# Mutating an antibody Fv against a GCN5-related N-acetyltransferase

The target is a GCN5-related N-acetyltransferase from Cellulophaga, possibly one domain of the full protein.

Target sequence: MALEFLKHTGNPDDFFKILPVDWQEALQLVWEKGSATSEIFVLKEENKVIAGGILFKDITADMQFFKEEAQLLLASKSYYIGYLWVLEARRGEDLGSLWLKSLKQYYPDNYFWLTIEEEGLIRFYEKNNFKLSFEKECNSEKEWLLKSI

Starting Fv: VH: DVQLQESGPSLVKPSQTLSLTCSVTGDSVTSQFWSWIRKFPGNRLEYMGYVPSWRSPKYNPSLKSRISITRDTSKNQYYLDLNSVTTEDTATYYCANGLGRYWGQGTLVTVSA VL: DIVLTQSPATLSVTPGNSVSLSCRASQSVMNFLHWYQQKSHESPRLLIKYARRRLSGIPSRFRGRGRGTRFRLSINSVETEDFGMYFCQQGNTWPVTFGGGTKLEIK

In silico complex, binder last:
Amino acid sequence: MALEFLKHTGNPDDFFKILPVDWQEALQLVWEKGSATSEIFVLKEENKVIAGGILFKDITADMQFFKEEAQLLLASKSYYIGYLWVLEARRGEDLGSLWLKSLKQYYPDNYFWLTIEEEGLIRFYEKNNFKLSFEKECNSEKEWLLKSI
Amino acid sequence: DVQLQESGPSLVKPSQTLSLTCSVTGDSVTSQFWSWIRKFPGNRLEYMGYVPSWRSPKYNPSLKSRISITRDTSKNQYYLDLNSVTTEDTATYYCANGLGRYWGQGTLVTVSA
Amino acid sequence: DIVLTQSPATLSVTPGNSVSLSCRASQSVMNFLHWYQQKSHESPRLLIKYARRRLSGIPSRFRGRGRGTRFRLSINSVETEDFGMYFCQQGNTWPVTFGGGTKLEIK
């Protein structure tokens, strides 16, 4: 069976259950408020979700370090990617890159942005046509904002 | 400021159901997922389970047939029911939010004949 | 279940000295590893989340590091308020599990 990339319209738990427990908790803060405009995209193999992510089109709590930037980006129809995850057993198969490429193919006229809390992820996203745009520090912790090219 | 407070019996007899309440103030019980965690004598911690805001509860497999976690949005409370207790269920019980950023003070429950 | 093994079980230290506490996971938890402090008659207090991120208000003398299966919590220049129990917890894989704890006590 080939991999399918699709917008998930069913029970969001089909994606949420593959996430780390901690990310499932973080979603409590953002999903209920943002779910009306947010879209879940998944990679499926043999009807199983093996990777996925969420496209947010409105302000969420995850954006608060970059609130001013988020307002401008969302107003220009550049949408936020959050919770991009690949099943651990399927790591090393470039599924994260495939998800990002597939999202751009699904929305070819839009741009995307995201934030990360680990410096090591900058290289991954730069390989996937994102550019580091901002870095902010709060309470001795750094976050980076990257925008799609 | 979020505050959590456990309430319920301090003594339960073997084979009975242990029922505890967590009262939440400063946030809605539907805005996060809320958990029960217990600490046994000797300082061992066990994550018992949680109830998310829009999904079914999830339980530690070691307790699956005995545990129920529910909530009441009108009272801003969530509950633990643990069936068929034994003396091995003697512990301090805590309610907490998902990552354990907020904890109740804990309530010691002794299971004894 | 993922087993978290903390060592040492007890660590005696004179205030002003530095210590390092170890947490080893039976399989990878990536960076979904958190550290709690629990003093006598208190509830656990989250210190470090995601291996190395201090919560607001936690002194900079607390530092976490590690990824995968091996993690450490360092306390530089231990203060008298730091004595108590320290637990690691993983949030990667269900069920959530805790380590057995390290007791930090005055020498």

The site spans the largely helical stretch from D13 to E32, loop residues W85, E88, E117 and E118, and a strand carrying E141 and E143. Antibody residues are labelled heavy or light and numbered sequentially along each chain; unlabelled residues are the target's.

All structures and binding effects here are computed, not measured. Each variant is compared with the parent sequence, the best design up to that point.

## Heavy T30S, heavy F33S and light R52S

Should these mutations go into affinity maturation?

Result: Yes, they are predicted to boost binding, and this variant becomes the parent sequence. In CDR-H1, heavy F33 rests against E25, which serine only grazes. Heavy Y47 now hydrogen-bonds to E25 and heavy Y50 lies against it, so removing the ring may admit better partners. Heavy 30 stays marginal, and light 52 loses a faint contact with E118. No single mutation can take the credit.

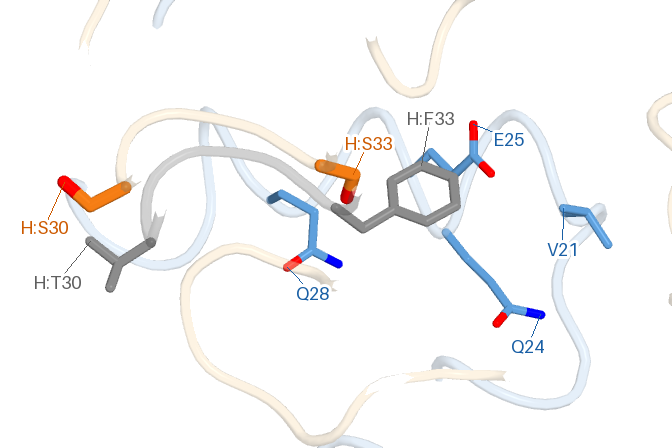
Heavy F33S and T30S with target V21, Q24, E25 and Q28; close-ups show old side chains in gray, new ones in orange and target residues in blue. Each close-up shows one of several predicted models, with close polar atoms joined by dashes; some don't hold up in repeat predictions, and the text doesn't count them.

## Light F32W

How does binding shift, if at all, with this mutation?

Result: Predicted binding shifts sharply downward. Light F32, in CDR-L1, nestles among P20, D22, W23 and W85. The larger indole may be hard to accommodate, but the variant yields no reliable bound structure to inspect.

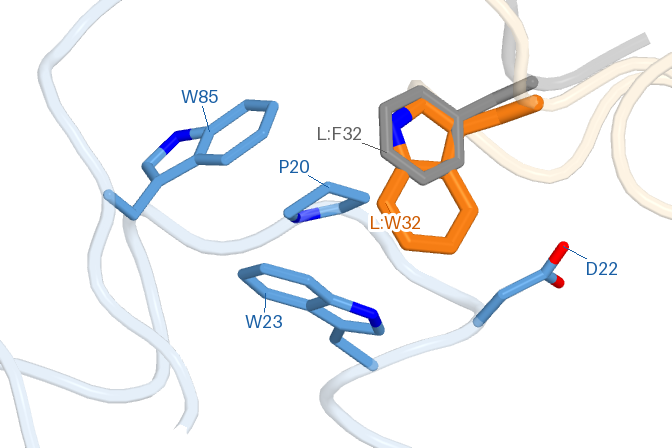
Light F32W with target P20, D22, W23 and W85.

## Heavy S33A, heavy R55P and light F32W

How does this variant compare with the parent sequence?

Result: Its predicted affinity falls short. Light W32 now keeps the phenylalanine's contacts, so tryptophan can fit in some settings. Heavy A33 leans on E25, while proline at heavy 55 in CDR-H2 gives up arginine's salt bridge to D13, a plausible cost.

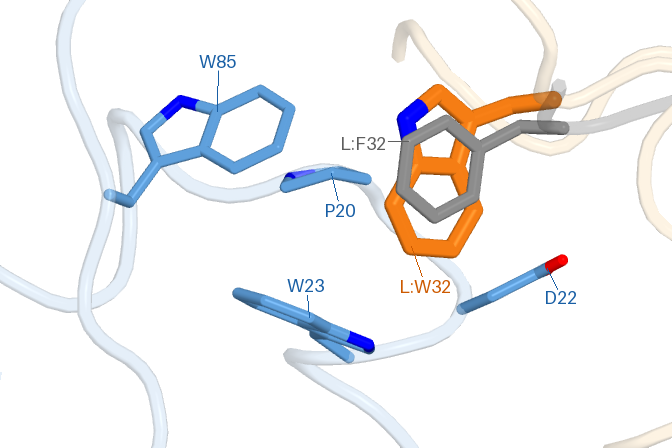
Light F32W with target P20, D22, W23 and W85.

## Heavy G98N, heavy L99N and light T93F

Does this variant gain or lose affinity?

Result: It is predicted to lose affinity. In CDR-H3, heavy N98 gains a hydrogen bond to E25, but heavy Y47 loses its own, so one bond may simply replace another. Heavy N99 drops leucine's weak contacts with D22 and E25, and light 93 still only brushes V21.

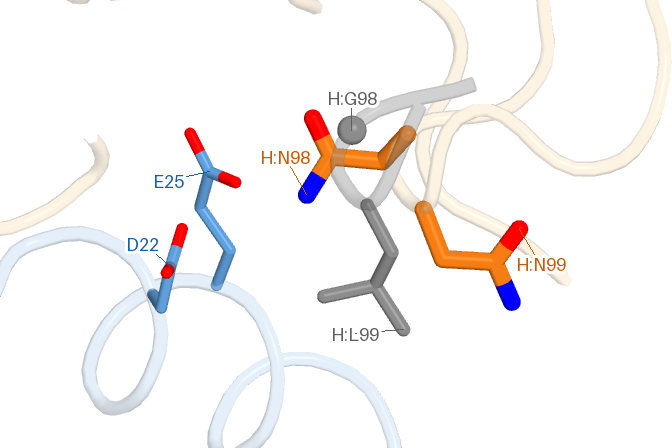
Heavy G98N and L99N with target D22 and E25.

## Heavy S33W, heavy Y50L and heavy P52Y

Do these mutations make the antibody bind better?

Result: No, it is expected to bind worse. Heavy W33 covers Q24, E25 and Q28, but heavy L50 loses E25 and heavy Y52 lacks proline's contact with Q28. Hydrogen bonds from heavy Y47 to E25 and from the heavy S53 backbone to Q28 vanish, suggesting that bulk displaces useful partners.

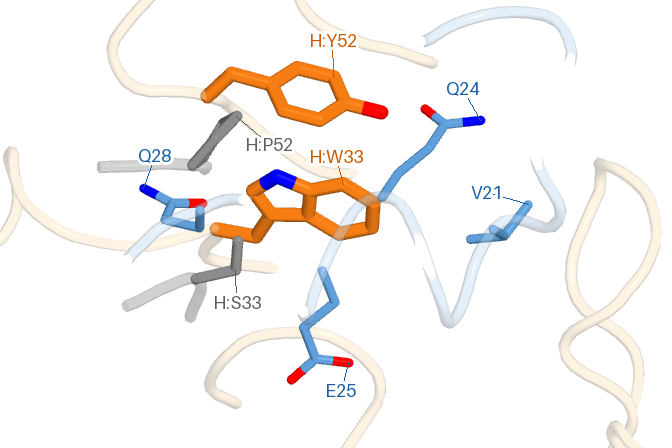
Heavy S33W and P52Y with target V21, Q24, E25 and Q28.

## Heavy S31V, light M30Y and light R53Y

Is binding impaired by these mutations?

Result: Yes, predicted binding is impaired. Heavy 31 remains peripheral. Light Y30 keeps W85 and hydrogen-bonds to E88, though it loses R91. The likeliest cost is in CDR-L2, where neutral light Y53 cannot make arginine's salt bridges to E117 and E141.

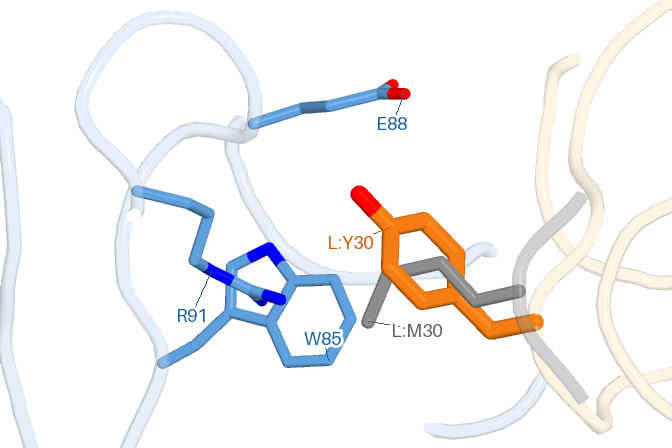
Light M30Y with target W85, E88 and R91.

## Light N92K

Does this mutation belong in affinity maturation?

Result: Yes, it is predicted to strengthen binding and joins the parent sequence. This CDR-L3 position keeps its backbone hydrogen bond with V21, while the long, positive lysine adds a salt bridge to E88. That apparently outweighs the contacts light S28 and light M30 lose with E88.

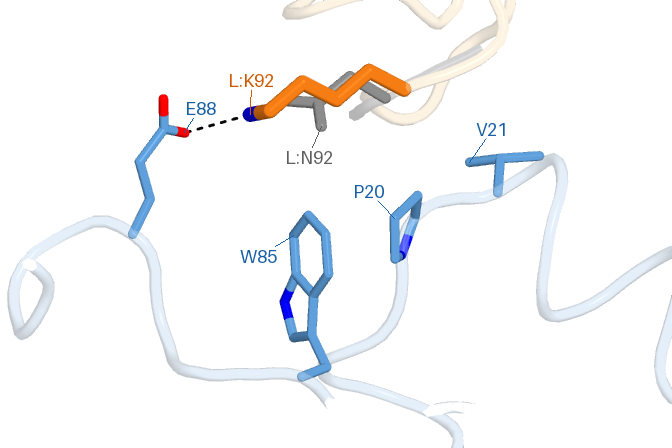
Light N92K with target P20, V21, W85 and E88.

## Light R53E

Which way, if any, does binding move?

Result: Modelled binding moves steeply downward. Light R53 forms salt bridges with E117, E141 and E143. Glutamate forfeits them and brings negative charge close to E117 and E141, presumably turning attraction into repulsion.

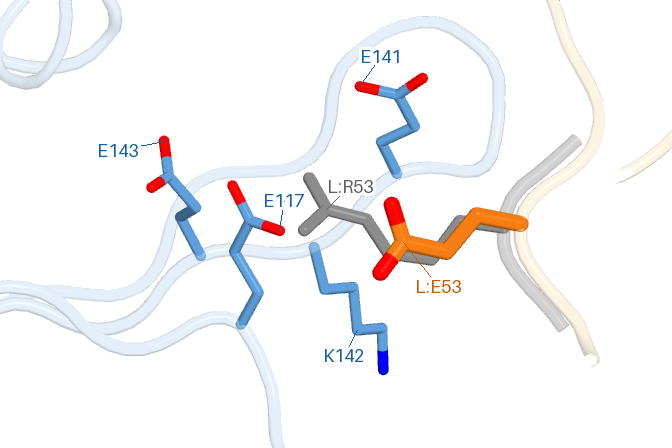
Light R53E with target E117, E141, K142 and E143.

## Light F32M

How does methionine measure up to the parent sequence's phenylalanine?

Result: Predicted affinity is about the same, and phenylalanine stays. Flexible, nonpolar methionine still reaches P20, D22 and W23, though not W85. An aromatic ring therefore seems dispensable here.

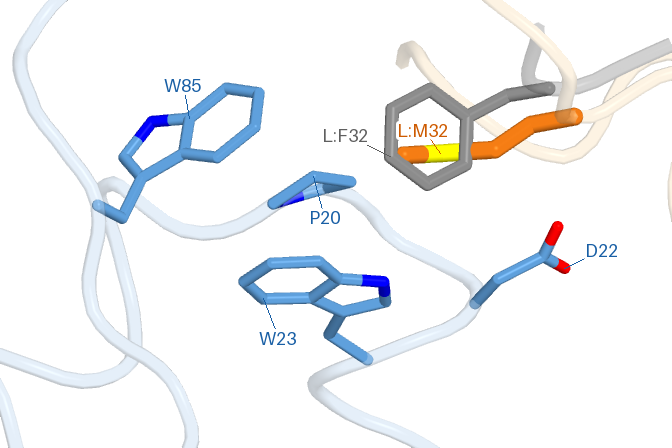
Light F32M with target P20, D22, W23 and W85.

## Light K92E

Is affinity gained or lost?

Result: Much of the predicted affinity is lost. The backbone bond with V21 survives, but a like charge beside E88 replaces the salt bridge. Lysine ranks above asparagine and far above glutamate, which points to charge as the deciding property.

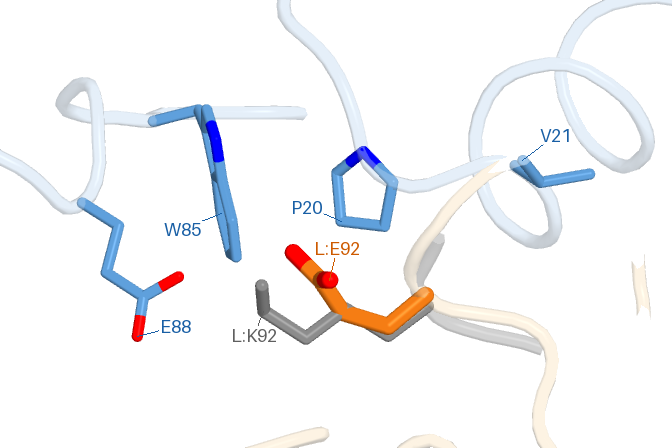
Light K92E with target P20, V21, W85 and E88.

## Heavy S30T, heavy S33F and light K92N

Do these reversions improve binding?

Result: No, computed binding is weaker. Heavy 30 still only skims E32, and heavy F33 lies against E25 as well as Q28. Light N92 surrenders the E88 salt bridge, which could explain the decline, although the heavy mutations may contribute.

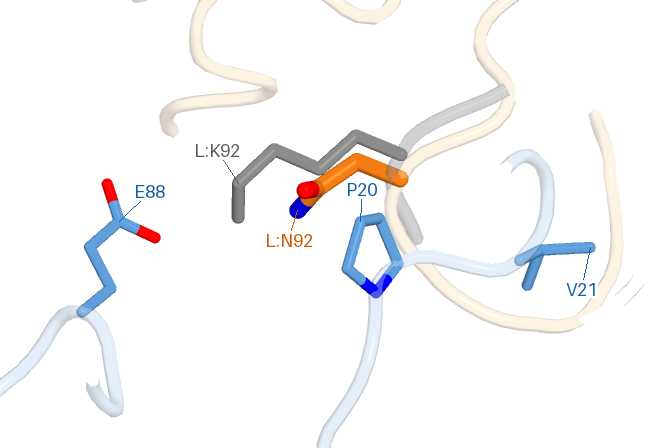
Light K92N with target P20, V21 and E88.

## Heavy P52I

Does binding suffer with this mutation?

Result: Not at all; predicted binding is enhanced, and the parent sequence takes up isoleucine. In this parent, the CDR-H2 proline hardly reaches Q28, whereas branched isoleucine sits against it. Heavy S30 gains a backbone hydrogen bond to Q28, heavy S33 meets E25 and heavy W54 meets Q24, suggesting that both loops settle closer to the helix.

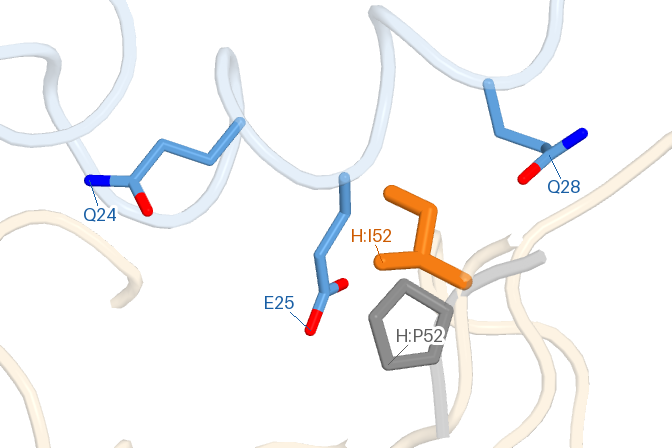
Heavy P52I with target Q24, E25 and Q28.

## Light F32V

Should affinity maturation include this mutation?

Result: No, it is predicted to undermine binding. Valine retains D22 but loses P20, W23 and W85. It is nonpolar like methionine, but probably too short to fill the space.

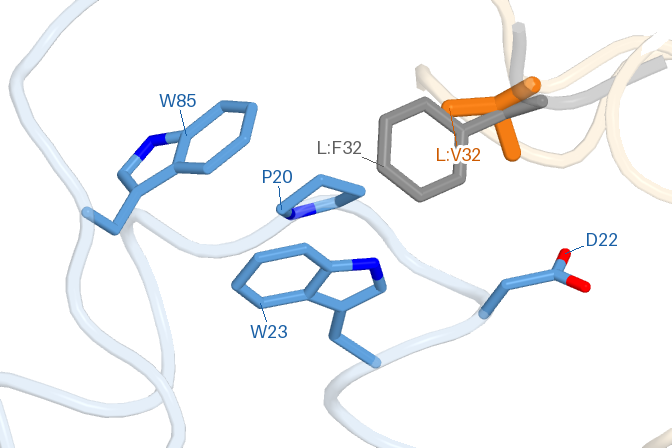
Light F32V with target P20, D22, W23 and W85.

## Heavy Q32N

What shift in binding, if any, follows?

Result: Predicted binding hardly shifts, and glutamine stays. In CDR-H1, heavy Q32 rests on L29, while the shorter asparagine only brushes Q28 and L29. That contact seems to contribute little.

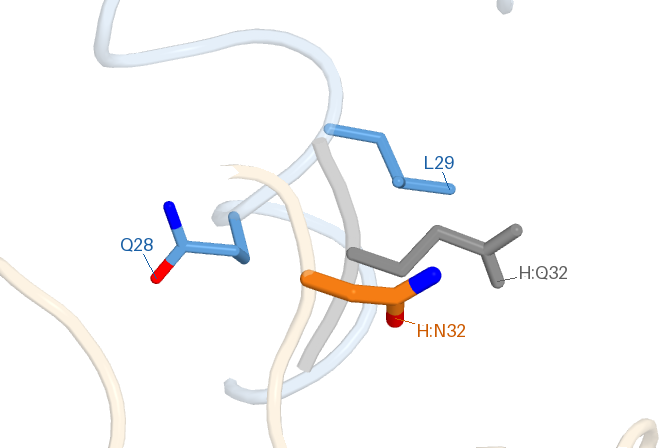
Heavy Q32N with target Q28 and L29.

## Heavy S30T, light Y50W and light G91V

Where does this variant stand against the parent sequence?

Result: It falls short in predicted affinity. Heavy 30 and light 91 keep their backbone bonds, and light V91 adds contact with D22. Light W50 trades tyrosine's packing against D22 for a hydrogen bond and reaches E117. These local contacts do not explain the drop, but heavy Y47 and Y50 both lose E25, so the added bulk may shift the Fv.

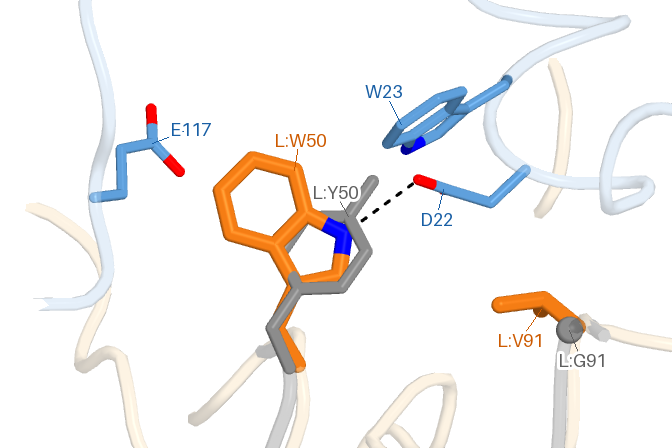
Light G91V and Y50W with target D22, W23 and E117.

## Heavy S53L, heavy G98L and light R54K

Does affinity rise or fall?

Result: Predicted affinity falls sharply. Heavy L53 keeps the backbone bond to Q28 but replaces serine's side-chain hydrogen bond with nonpolar contact. Heavy L98 presses against V21 and E25, possibly crowding out heavy Y47 and Y50, which both lose E25. Light 54 remains at the fringe, near S140 and E141.

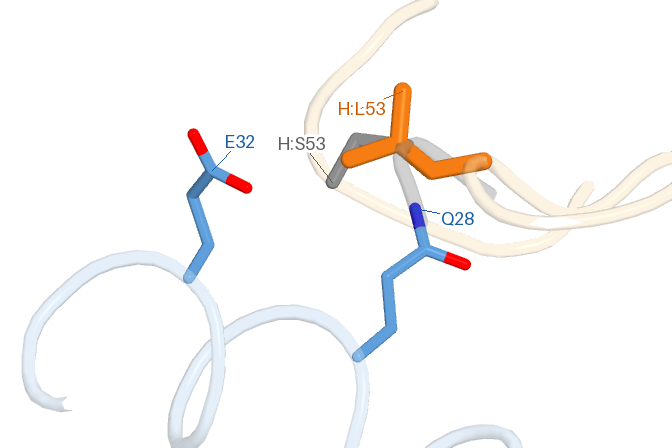
Heavy S53L with target Q28 and E32.

## Heavy S31E, heavy S33D and light Y50Q

Does this combination bind better?

Result: No, it is predicted to bind far worse. Heavy E31 stays peripheral, but heavy D33 puts a carboxylate beside E25, probably repelling it. Light Q50 exchanges contact with D22 for a hydrogen bond to E117, which may add to the loss.

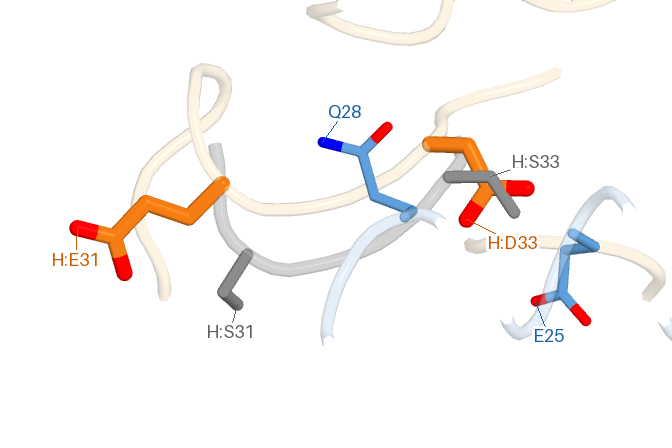
Heavy S33D and S31E with target E25 and Q28.

## What the target wants

The best design carries heavy T30S, F33S and P52I with light R52S and N92K. Its modelled interface is confident, and it is predicted to bind far better than the starting Fv.

Final Fv: VH: DVQLQESGPSLVKPSQTLSLTCSVTGDSVSSQSWSWIRKFPGNRLEYMGYVISWRSPKYNPSLKSRISITRDTSKNQYYLDLNSVTTEDTATYYCANGLGRYWGQGTLVTVSA VL: DIVLTQSPATLSVTPGNSVSLSCRASQSVMNFLHWYQQKSHESPRLLIKYASRRLSGIPSRFRGRGRGTRFRLSINSVETEDFGMYFCQQGKTWPVTFGGGTKLEIK

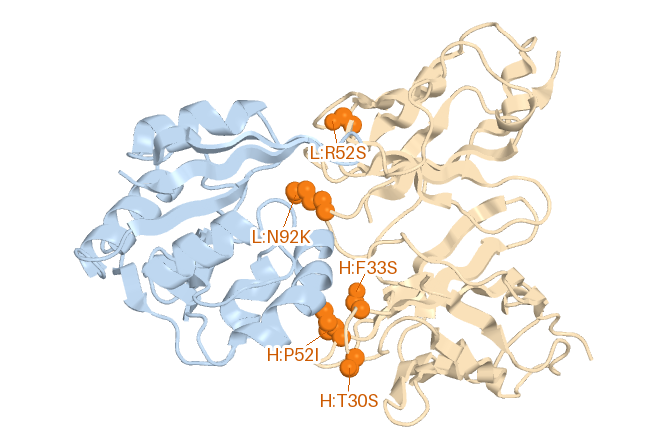
The final complex, with the target pale blue, the antibody pale orange and side chains that differ from the start as orange spheres.

The predictions favor positive charge facing the acidic patches, most clearly light R53 at E117 and E141, and light K92 at E88. Heavy R55 and light R67 also pair with D13 and E118. Light 32 suits phenylalanine or methionine, and the backbone at light 91 and 92 holds the V21–D22 segment.

Along the helix, they favor isoleucine at heavy 52 against Q28. Less certainly, since these positions change only in combinations, they favor serine at heavy 53 and small residues at heavy 33 and 98, leaving E25 available to heavy Y47 and Y50.

They disfavor acidic side chains at light 53, light 92 and probably heavy 33, valine or tryptophan at light 32, and extra bulk that wins local contacts at the expense of established hydrogen bonds.